# Nanobody recognition of a bacterial plasmid stability protein

The target was a bacterial plasmid stability protein, of which the sequence shown may be a single domain.

Target sequence: MKYLLDTNVISEIRKRNSNPRVLSYMRNIPIEDLFLSVVCIGEIAKGIEKLPLGKKKEELAYWLDSAVPEQFADCILPLDSECMQEWGRMCAKSKRTLPVLDSLIAATALVHRLILLTRNISDFEDIPGLSCISPWNGKH

Starting nanobody (VHH): EVQLVESGGGLVQPGGSLRLSCAASGFTFAVAAFIGWVRRAPGKGEELVAYINRLEFITDYADSVKGRFTISADISKNTAYLQMNSLRVEDTAVYYCAKGFSLVSPEFDHWGQGTLVTVSS

Backbone model:
């Protein structure tokens, strides 16, 4: 099974006292089965930029600039033409205006046949063909 | 080929210090989720002594070494370290460096050949 991590999942596992249910769900998934979207990278970068200057901001910037690209290497998925075409089809078929960042993440998961791990599965329930699991509530 | 080569073991008196090193080749510690040190004392099973998440936000130590041992990694040198202070006779063991595969749990899939630490007066 291969998974796309939403921003809220990677943020949770970074916490000093992460939710035990999330850790239990993630513990047996090999890191080579975990993927990130460039959208997630952008959301994290935005959050870091909003932090006040200091050691925490510097450590997170180093983590995002150095550790994440090395650890995830070829598993950080771009928004290429195939992904954007799927995004276009998804948005056109939807009965509602899909939030842009969520729909881009969903299109990435669909194109690469990944299960989306997210806290907020209700945000994605109306997207046909998308498999979502919440590590807060899901079973492995 | 994945290789982990430990060094820095030897004979030391109780109360002394040693620093173990683990040089990796055939992979980078950047792609390993965890780096750990496991020891095997004569006549005893394996004990997970210390581990660190590659992202450096999860570390833990066996109760027997807390406050005395420190694990670290230098990703740019592809090397992990175990600083061992206030050594005791019961710390005598072969120490193995290990790499993990899980992002959140210290479960290891490769080990080195080990380095012997002997604490004796």
């Amino acid at each position: 099974m291969k998974y796309l991590l939403d921003t809220n999942v990677i943020s949770e596992i970074r916490k000093r006292n992460s939710n035990p249910r999330v850790l239990s769900y993630m513990r047996n998934i090999p890191i080579e089965d975990l993927f990130l979207s460039v959208v997630c990278i952008g959301e994290i970068a935005k959050g870091i930029e909003k932090l006040p200057l200091g050691k925490k901001k510097e450590e997170l910037a180093y983590w995002l600039d150095s550790a994440v690209p090395e650890q995830f290497a070829d598993c950080i998925l771009p928004l290429d033409s195939e992904c954007m075409q799927e995004w276009g089809r998804m948005c056109a078929k939807s009965k509602r205006t899909l939030p842009v960042l969520d729909s881009l993440i969903a299109a990435t998961a669909l194109v690469h046949r990944l299960i989306l791990l997210t806290r907020n599965i209700s945000d994605f329930e109306d997207i046909p063909g998308l498999s979502c699991i919440s590590p807060w509530n899901g079973k492995h | 080929e994945v290789q982990l080569v430990e060094s820095g073991g030897g004979l030391v008196q109780p109360g002394g210090s040693l620093r173990l090193s683990c040089a990796a080749s055939g992979f980078t510690f950047a792609v390993a989720a965890f780096i750990g040190w496991v020891r095997r004392a004569p006549g005893k099973g394996e004990e997970l002594v210390a581990y660190i998440n590659r992202l450096e936000f999860i570390t833990d130590y066996a109760d027997s070494v807390k406050g005395r041992f420190t694990i670290s990694a230098d990703i740019s040198k592809n090397t992990a370290y175990l600083q061992m202070n206030s050594l005791r006779v019961e710390d005598t063991a072969v120490y193995y460096c290990a790499k993990g595969f899980s992002l959140v749990s210290p479960e290891f899939d490769h080990w080195g050949q080990g380095t012997l630490v002997t604490v004796s007066s």

The site comprised helical target residues, including Ile13, Arg14, Leu23, Met26, Arg27, Trp63, Glu70 and Gln71, along with the Asn28–Pro30 loop and the strand residue Leu34. Numbering is sequential along each chain and follows no antibody scheme, and all replacements were made in the binder. Structures and binding outcomes alike were computed, and nothing was measured.

## 1. Val31→Arg/Glu107→Asp

Val31 lay in CDR1 and Glu107 in CDR3, with no assignable contacts because the starting design could not be placed reliably on the target. The variant was favored by the calculation and became the current lead. Arg31 hydrogen-bonded to the backbone of target Gln71 and rested against Gln71 and Ala73, while Asp107 formed a salt bridge with target Arg27. Either anchor, or both, may have settled the pose.

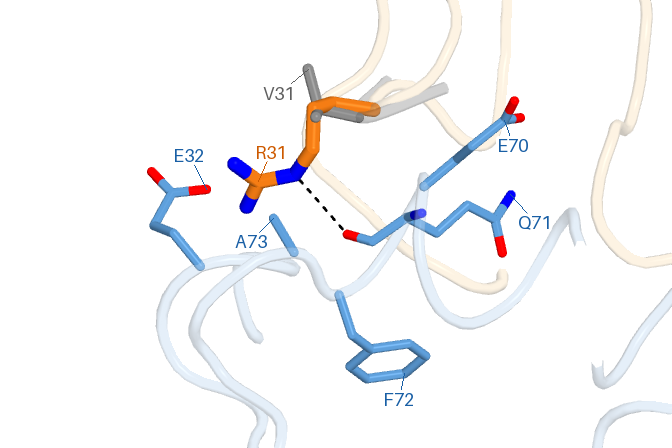
Val31→Arg near target Gln71 and Ala73, with the old side chain gray, the new one orange and target residues blue. These views use one predicted model apiece and draw its polar contacts as dashes; the description keeps to bonds found in a majority of the models.

## 2. Leu55→Trp/Val104→Tyr

Leu55 in CDR2 lay against target Ile13 and Arg14, and Val104 in CDR3 sat among target Ile13, Leu23, Met26 and Arg27. Computed binding went down sharply. No reliable pose remained, perhaps because one or both aromatic rings were too bulky.

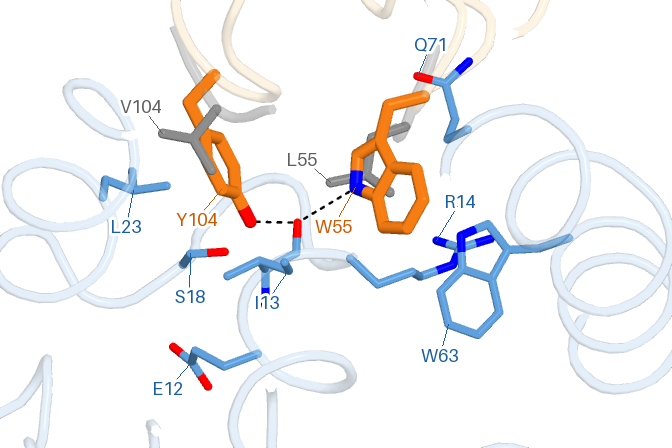
Leu55→Trp/Val104→Tyr with target Ile13, Arg14, Leu23 and Trp63.

## 3. Glu56→Asp

Glu56 in CDR2 only grazed target Ile13, Arg14 and Lys15. Shortening it left computed binding about the same, and the current lead stood. Asp56 found no steady partner. Elsewhere, the backbone of binder Leu55 gained a hydrogen bond to target Trp63, and binder Arg31 lost its packing against target Gln71. The acid apparently contributed little in this pose.

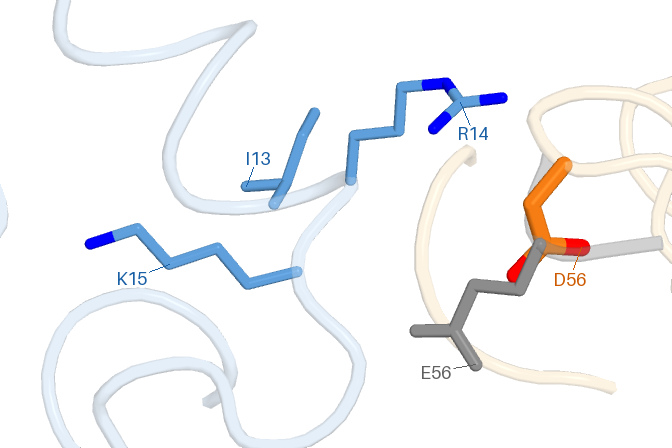
Glu56→Asp beside target Ile13, Arg14 and Lys15.

## 4. Phe101→Trp

Phe101 in CDR3 covered target Asn28 and Pro30 and shared a backbone-to-backbone hydrogen bond with target Ile31. The variant was predicted to bind more weakly. Trp101 kept those contacts and added target Ile29, but binder Arg31 no longer packed against target Gln71. The larger ring may have shifted the binder, although the local contacts did not explain the loss.

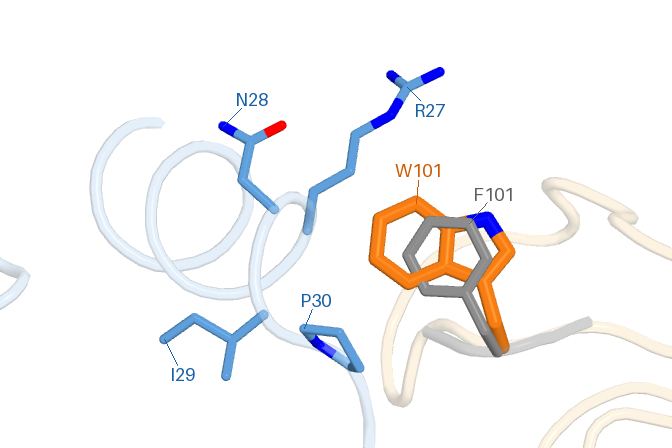
Phe101→Trp with target Asn28, Ile29 and Pro30.

## 5. Phe101→Asn

The same ring, lying over target Asn28 and Pro30, gave way to a small amide. The calculation strongly disfavored this replacement. The binder could no longer be placed with confidence, suggesting that it depended on the ring's nonpolar surface meeting the loop.

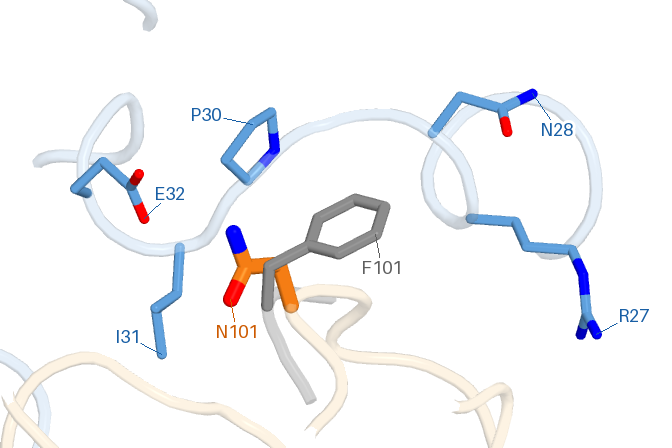
Phe101→Asn with target Asn28, Pro30 and Ile31.

## 6. Ala33→Pro

Ala33 in CDR1 made only glancing contact with target Gln71. With proline, computed binding went up, and this variant became the current lead. Pro33 packed against target Ile31, and the backbones of binder Ala30 and Ala32 gained hydrogen bonds to target Gln71. Binder Leu55 exchanged target Ile13 and Arg14 for Ala67. Proline probably added nonpolar contact while restraining CDR1.

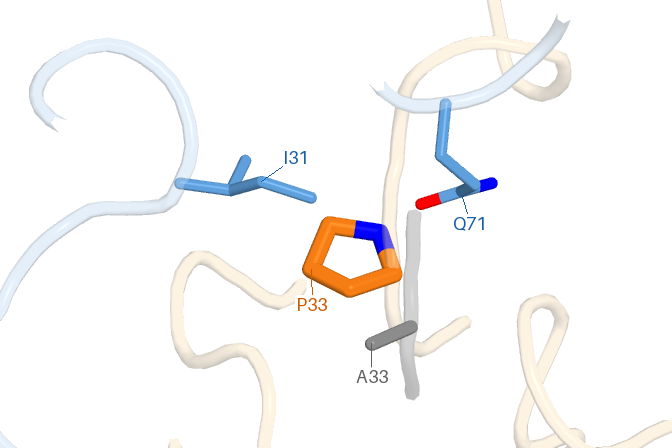
Ala33→Pro near target Ile31 and Gln71.

## 7. Arg31→Trp/Arg54→Leu

Arg31 hydrogen-bonded to the backbone of target Gln71 and touched Ala73, while Arg54 in CDR2 formed a salt bridge with target Glu70. The variant was predicted to bind far more weakly. It had no dependable pose, and the effects of removing the two arginines could not be separated.

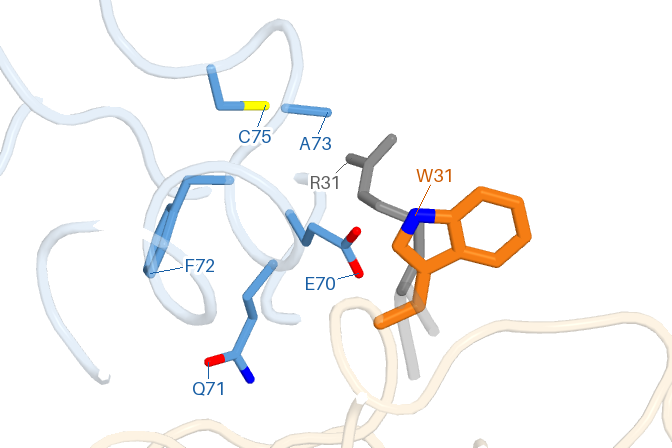
Arg31→Trp with target Glu70, Gln71 and Ala73.

## 8. Glu56→Gln

In the current lead, Glu56 lay against target Arg14 and formed a salt bridge with it. The calculation was essentially indifferent to the amide, so glutamate was retained. Gln56 still met Arg14 and hydrogen-bonded to the backbones of target Ile13 and Lys15, while binder Leu55 returned to target Ile13 and Arg14. The new hydrogen bonds may have compensated for the lost charge pair.

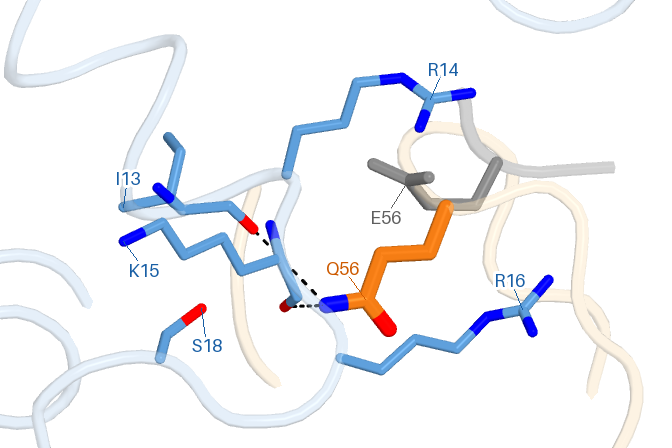
Glu56→Gln beside target Ile13, Arg14 and Lys15.

## 9. Arg54→Pro

Arg54, the salt-bridge partner of target Glu70, was next replaced alone. The variant was predicted to bind more tightly and became the current lead. Pro54 made no steady contact itself. However, binder Leu55 left target Trp63, packed against Glu70 and gained a backbone hydrogen bond to Tyr62, while binder Glu56 settled against target Trp63. A reshaped CDR2 plausibly outweighed the loss of the salt bridge and of the hydrogen bonds from binder Ala30 and Ala32.

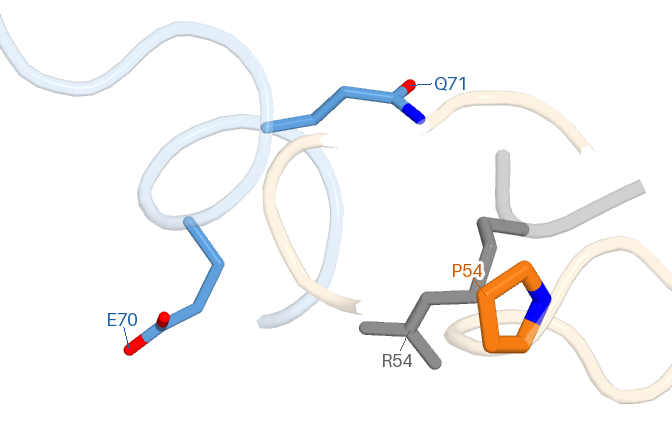
Arg54→Pro near target Glu70 and Gln71.

## 10. Leu55→His/Glu56→Trp

Leu55 touched target Ala67, Glu70 and Gln71 and hydrogen-bonded to Tyr62, while Glu56 engaged target Arg14 and Trp63. The pair of replacements was strongly disfavored by the calculation. His55 kept the packing, and Trp56 touched target Ile13, Arg14 and Trp63 and hydrogen-bonded to Gln71. These contacts apparently could not make up for losing the Tyr62 hydrogen bond, the Arg14 salt bridge and the contact of binder Leu103 with target Phe72.

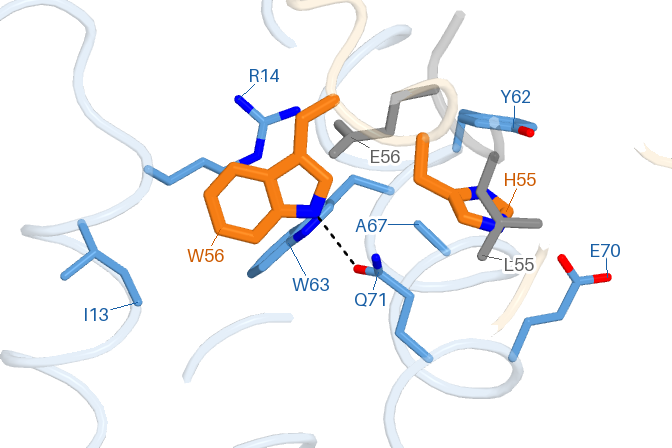
Leu55→His/Glu56→Trp with target Arg14, Tyr62, Trp63 and Gln71.

## 11. Arg31→Leu/Glu56→Tyr

Arg31 rested on target Gln71, and Glu56 paired with target Arg14 alongside Trp63. Computed binding went down steeply. No trustworthy pose emerged, and the loss of either charged side chain could have been responsible.

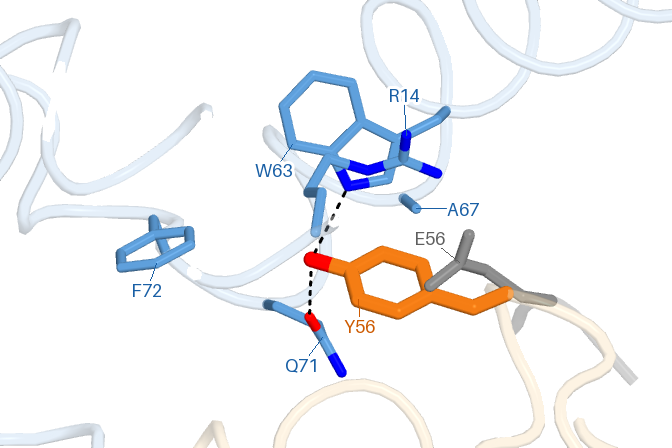
Glu56→Tyr with target Arg14, Trp63 and Ala67.

## 12. Glu56→Val

Here only Glu56, the partner of target Arg14 and Trp63, was changed. The variant was predicted to bind much more weakly. Val56 still touched Trp63, but the salt bridge disappeared and binder Leu103 lost target Phe72. Given the earlier tolerance of aspartate and glutamine, this position seemed to need polarity, though not necessarily charge.

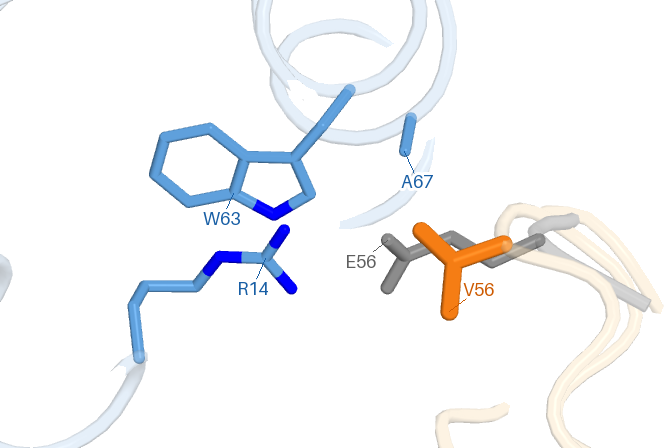
Glu56→Val beside target Arg14, Trp63 and Ala67.

## 13. Glu56→Phe/Val104→Phe

Phenylalanine replaced both Glu56, next to target Arg14 and Trp63, and Val104, among target Ile13, Leu23, Met26 and Arg27. The calculation disfavored the variant by a wide margin. Its placement became uncertain, possibly through lost polarity at position 56, crowding at 104, or both.

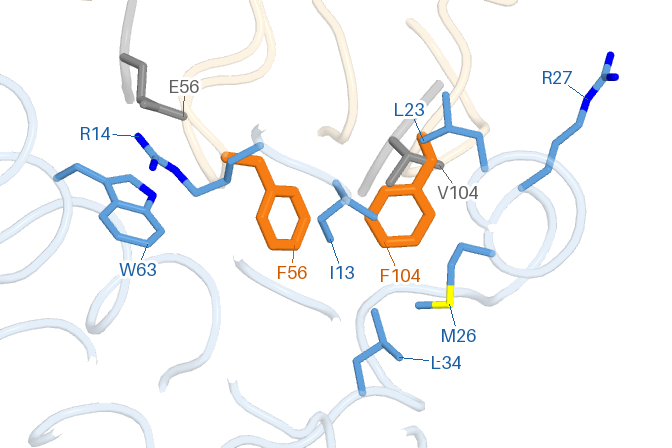
Glu56→Phe/Val104→Phe with target Arg14, Leu23, Met26 and Trp63.

## 14. Asp107→Thr

Asp107 lay against target Arg27 in a salt bridge. Computed binding hardly changed, and the current lead was kept. Thr107 merely brushed Arg27, implying that the salt bridge was dispensable in this setting.

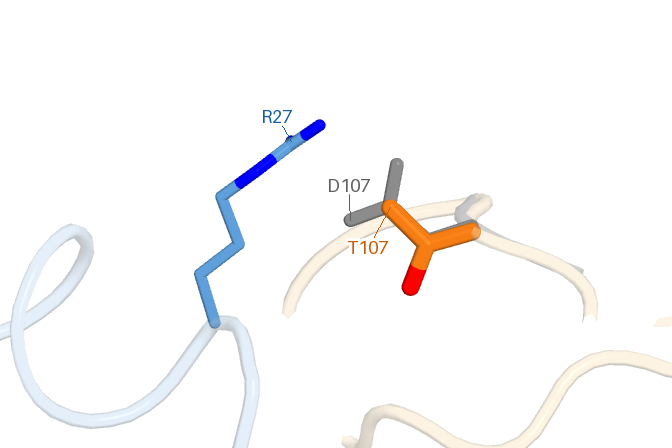
Asp107→Thr beside target Arg27.

## 15. Ser105→Tyr

Ser105 in CDR3 also touched target Arg27. The variant was predicted to bind about as tightly as the current lead and was not carried forward. Tyr105 kept the same partner, so its ring probably found room without adding useful contact.

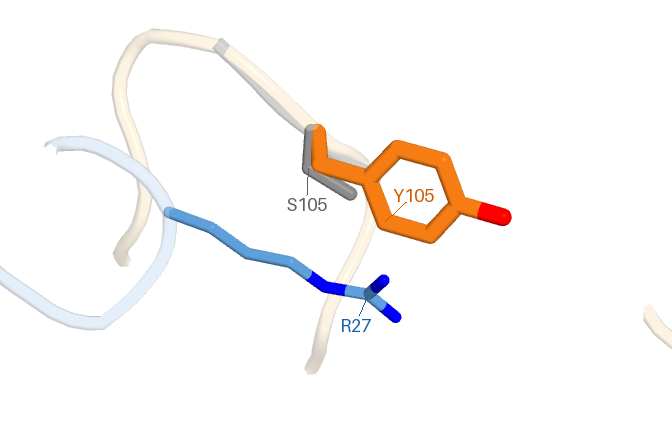
Ser105→Tyr beside target Arg27.

## 16. Val104→Ile

Val104, surrounded by target Ile13, Leu23, Met26 and Arg27, was enlarged by one carbon. Computed binding went down. Ile104 touched the same residues, so the contacts offered no explanation, but a snug pocket would fit both this result and those of the variants with aromatic rings here.

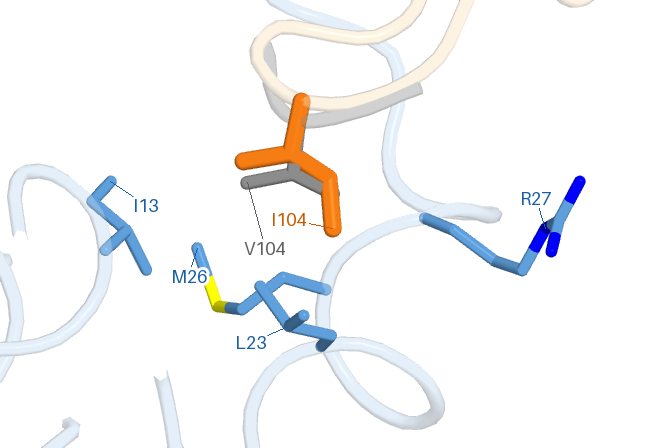
Val104→Ile among target Ile13, Leu23, Met26 and Arg27.

## 17. Ala32→Ser/Ser102→Met

Ala32 in CDR1 skimmed target Gln71, and Ser102 in CDR3 hydrogen-bonded to the backbone of target Arg27. The calculation heavily disfavored the variant and gave no reliable pose. Methionine is larger and lacks serine's hydroxyl, a plausible cause, although Ser32 may have contributed.

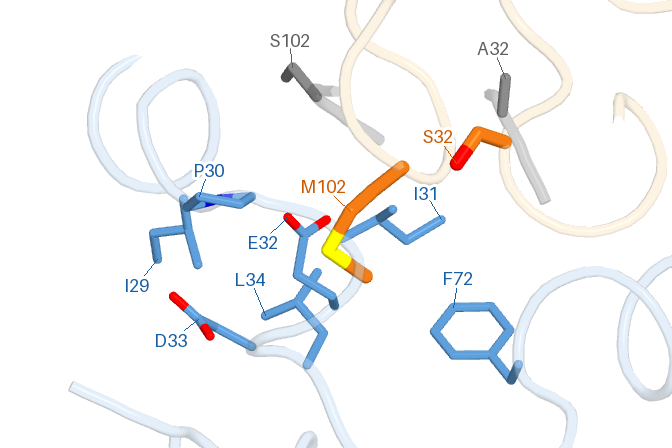
Ala32→Ser/Ser102→Met laid onto the earlier design's pose, with target Pro30, Ile31, Leu34 and Phe72.

## The best design and the preferences of the site

Variant 9 was the best overall. It carried Val31→Arg/Ala33→Pro/Arg54→Pro/Glu107→Asp and was predicted to bind far more tightly than the start, with a confidently modelled interface.

Final sequence: EVQLVESGGGLVQPGGSLRLSCAASGFTFARAPFIGWVRRAPGKGEELVAYINPLEFITDYADSVKGRFTISADISKNTAYLQMNSLRVEDTAVYYCAKGFSLVSPDFDHWGQGTLVTVSS

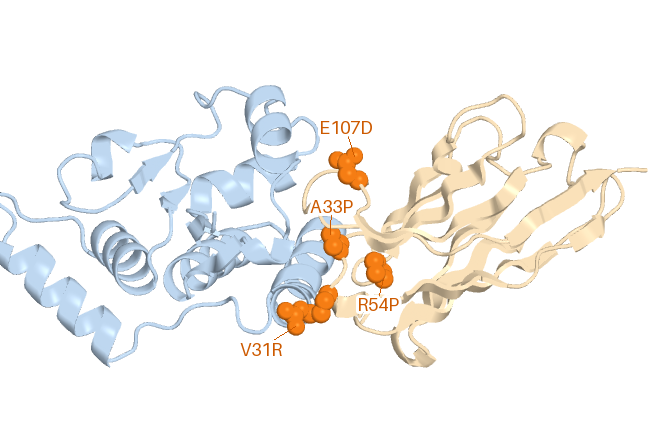
The whole final complex, with the target pale blue, the binder pale orange and side chains that differ from the start as orange spheres.

The predictions favored a closely fitted CDR3. Phe101 covered the target's Asn28–Pro30 loop, Ser102 hydrogen-bonded to the backbone of target Arg27, Leu103 met target Ile13, Leu34 and Phe72, and the compact Val104 occupied the neighboring, largely nonpolar pocket. Binder positions 105 and 107 were more permissive.

In CDR2, the predictions favored proline at 54, with Leu55 against the target helix bearing Ala67 and a polar residue at 56 facing target Arg14. In CDR1, they favored proline at 33 against target Ile31, with Arg31 beside target Gln71, although that arginine was never tested alone. They argued against tryptophan or asparagine at 101, a nonpolar side chain at 56, and enlarging the valine at 104.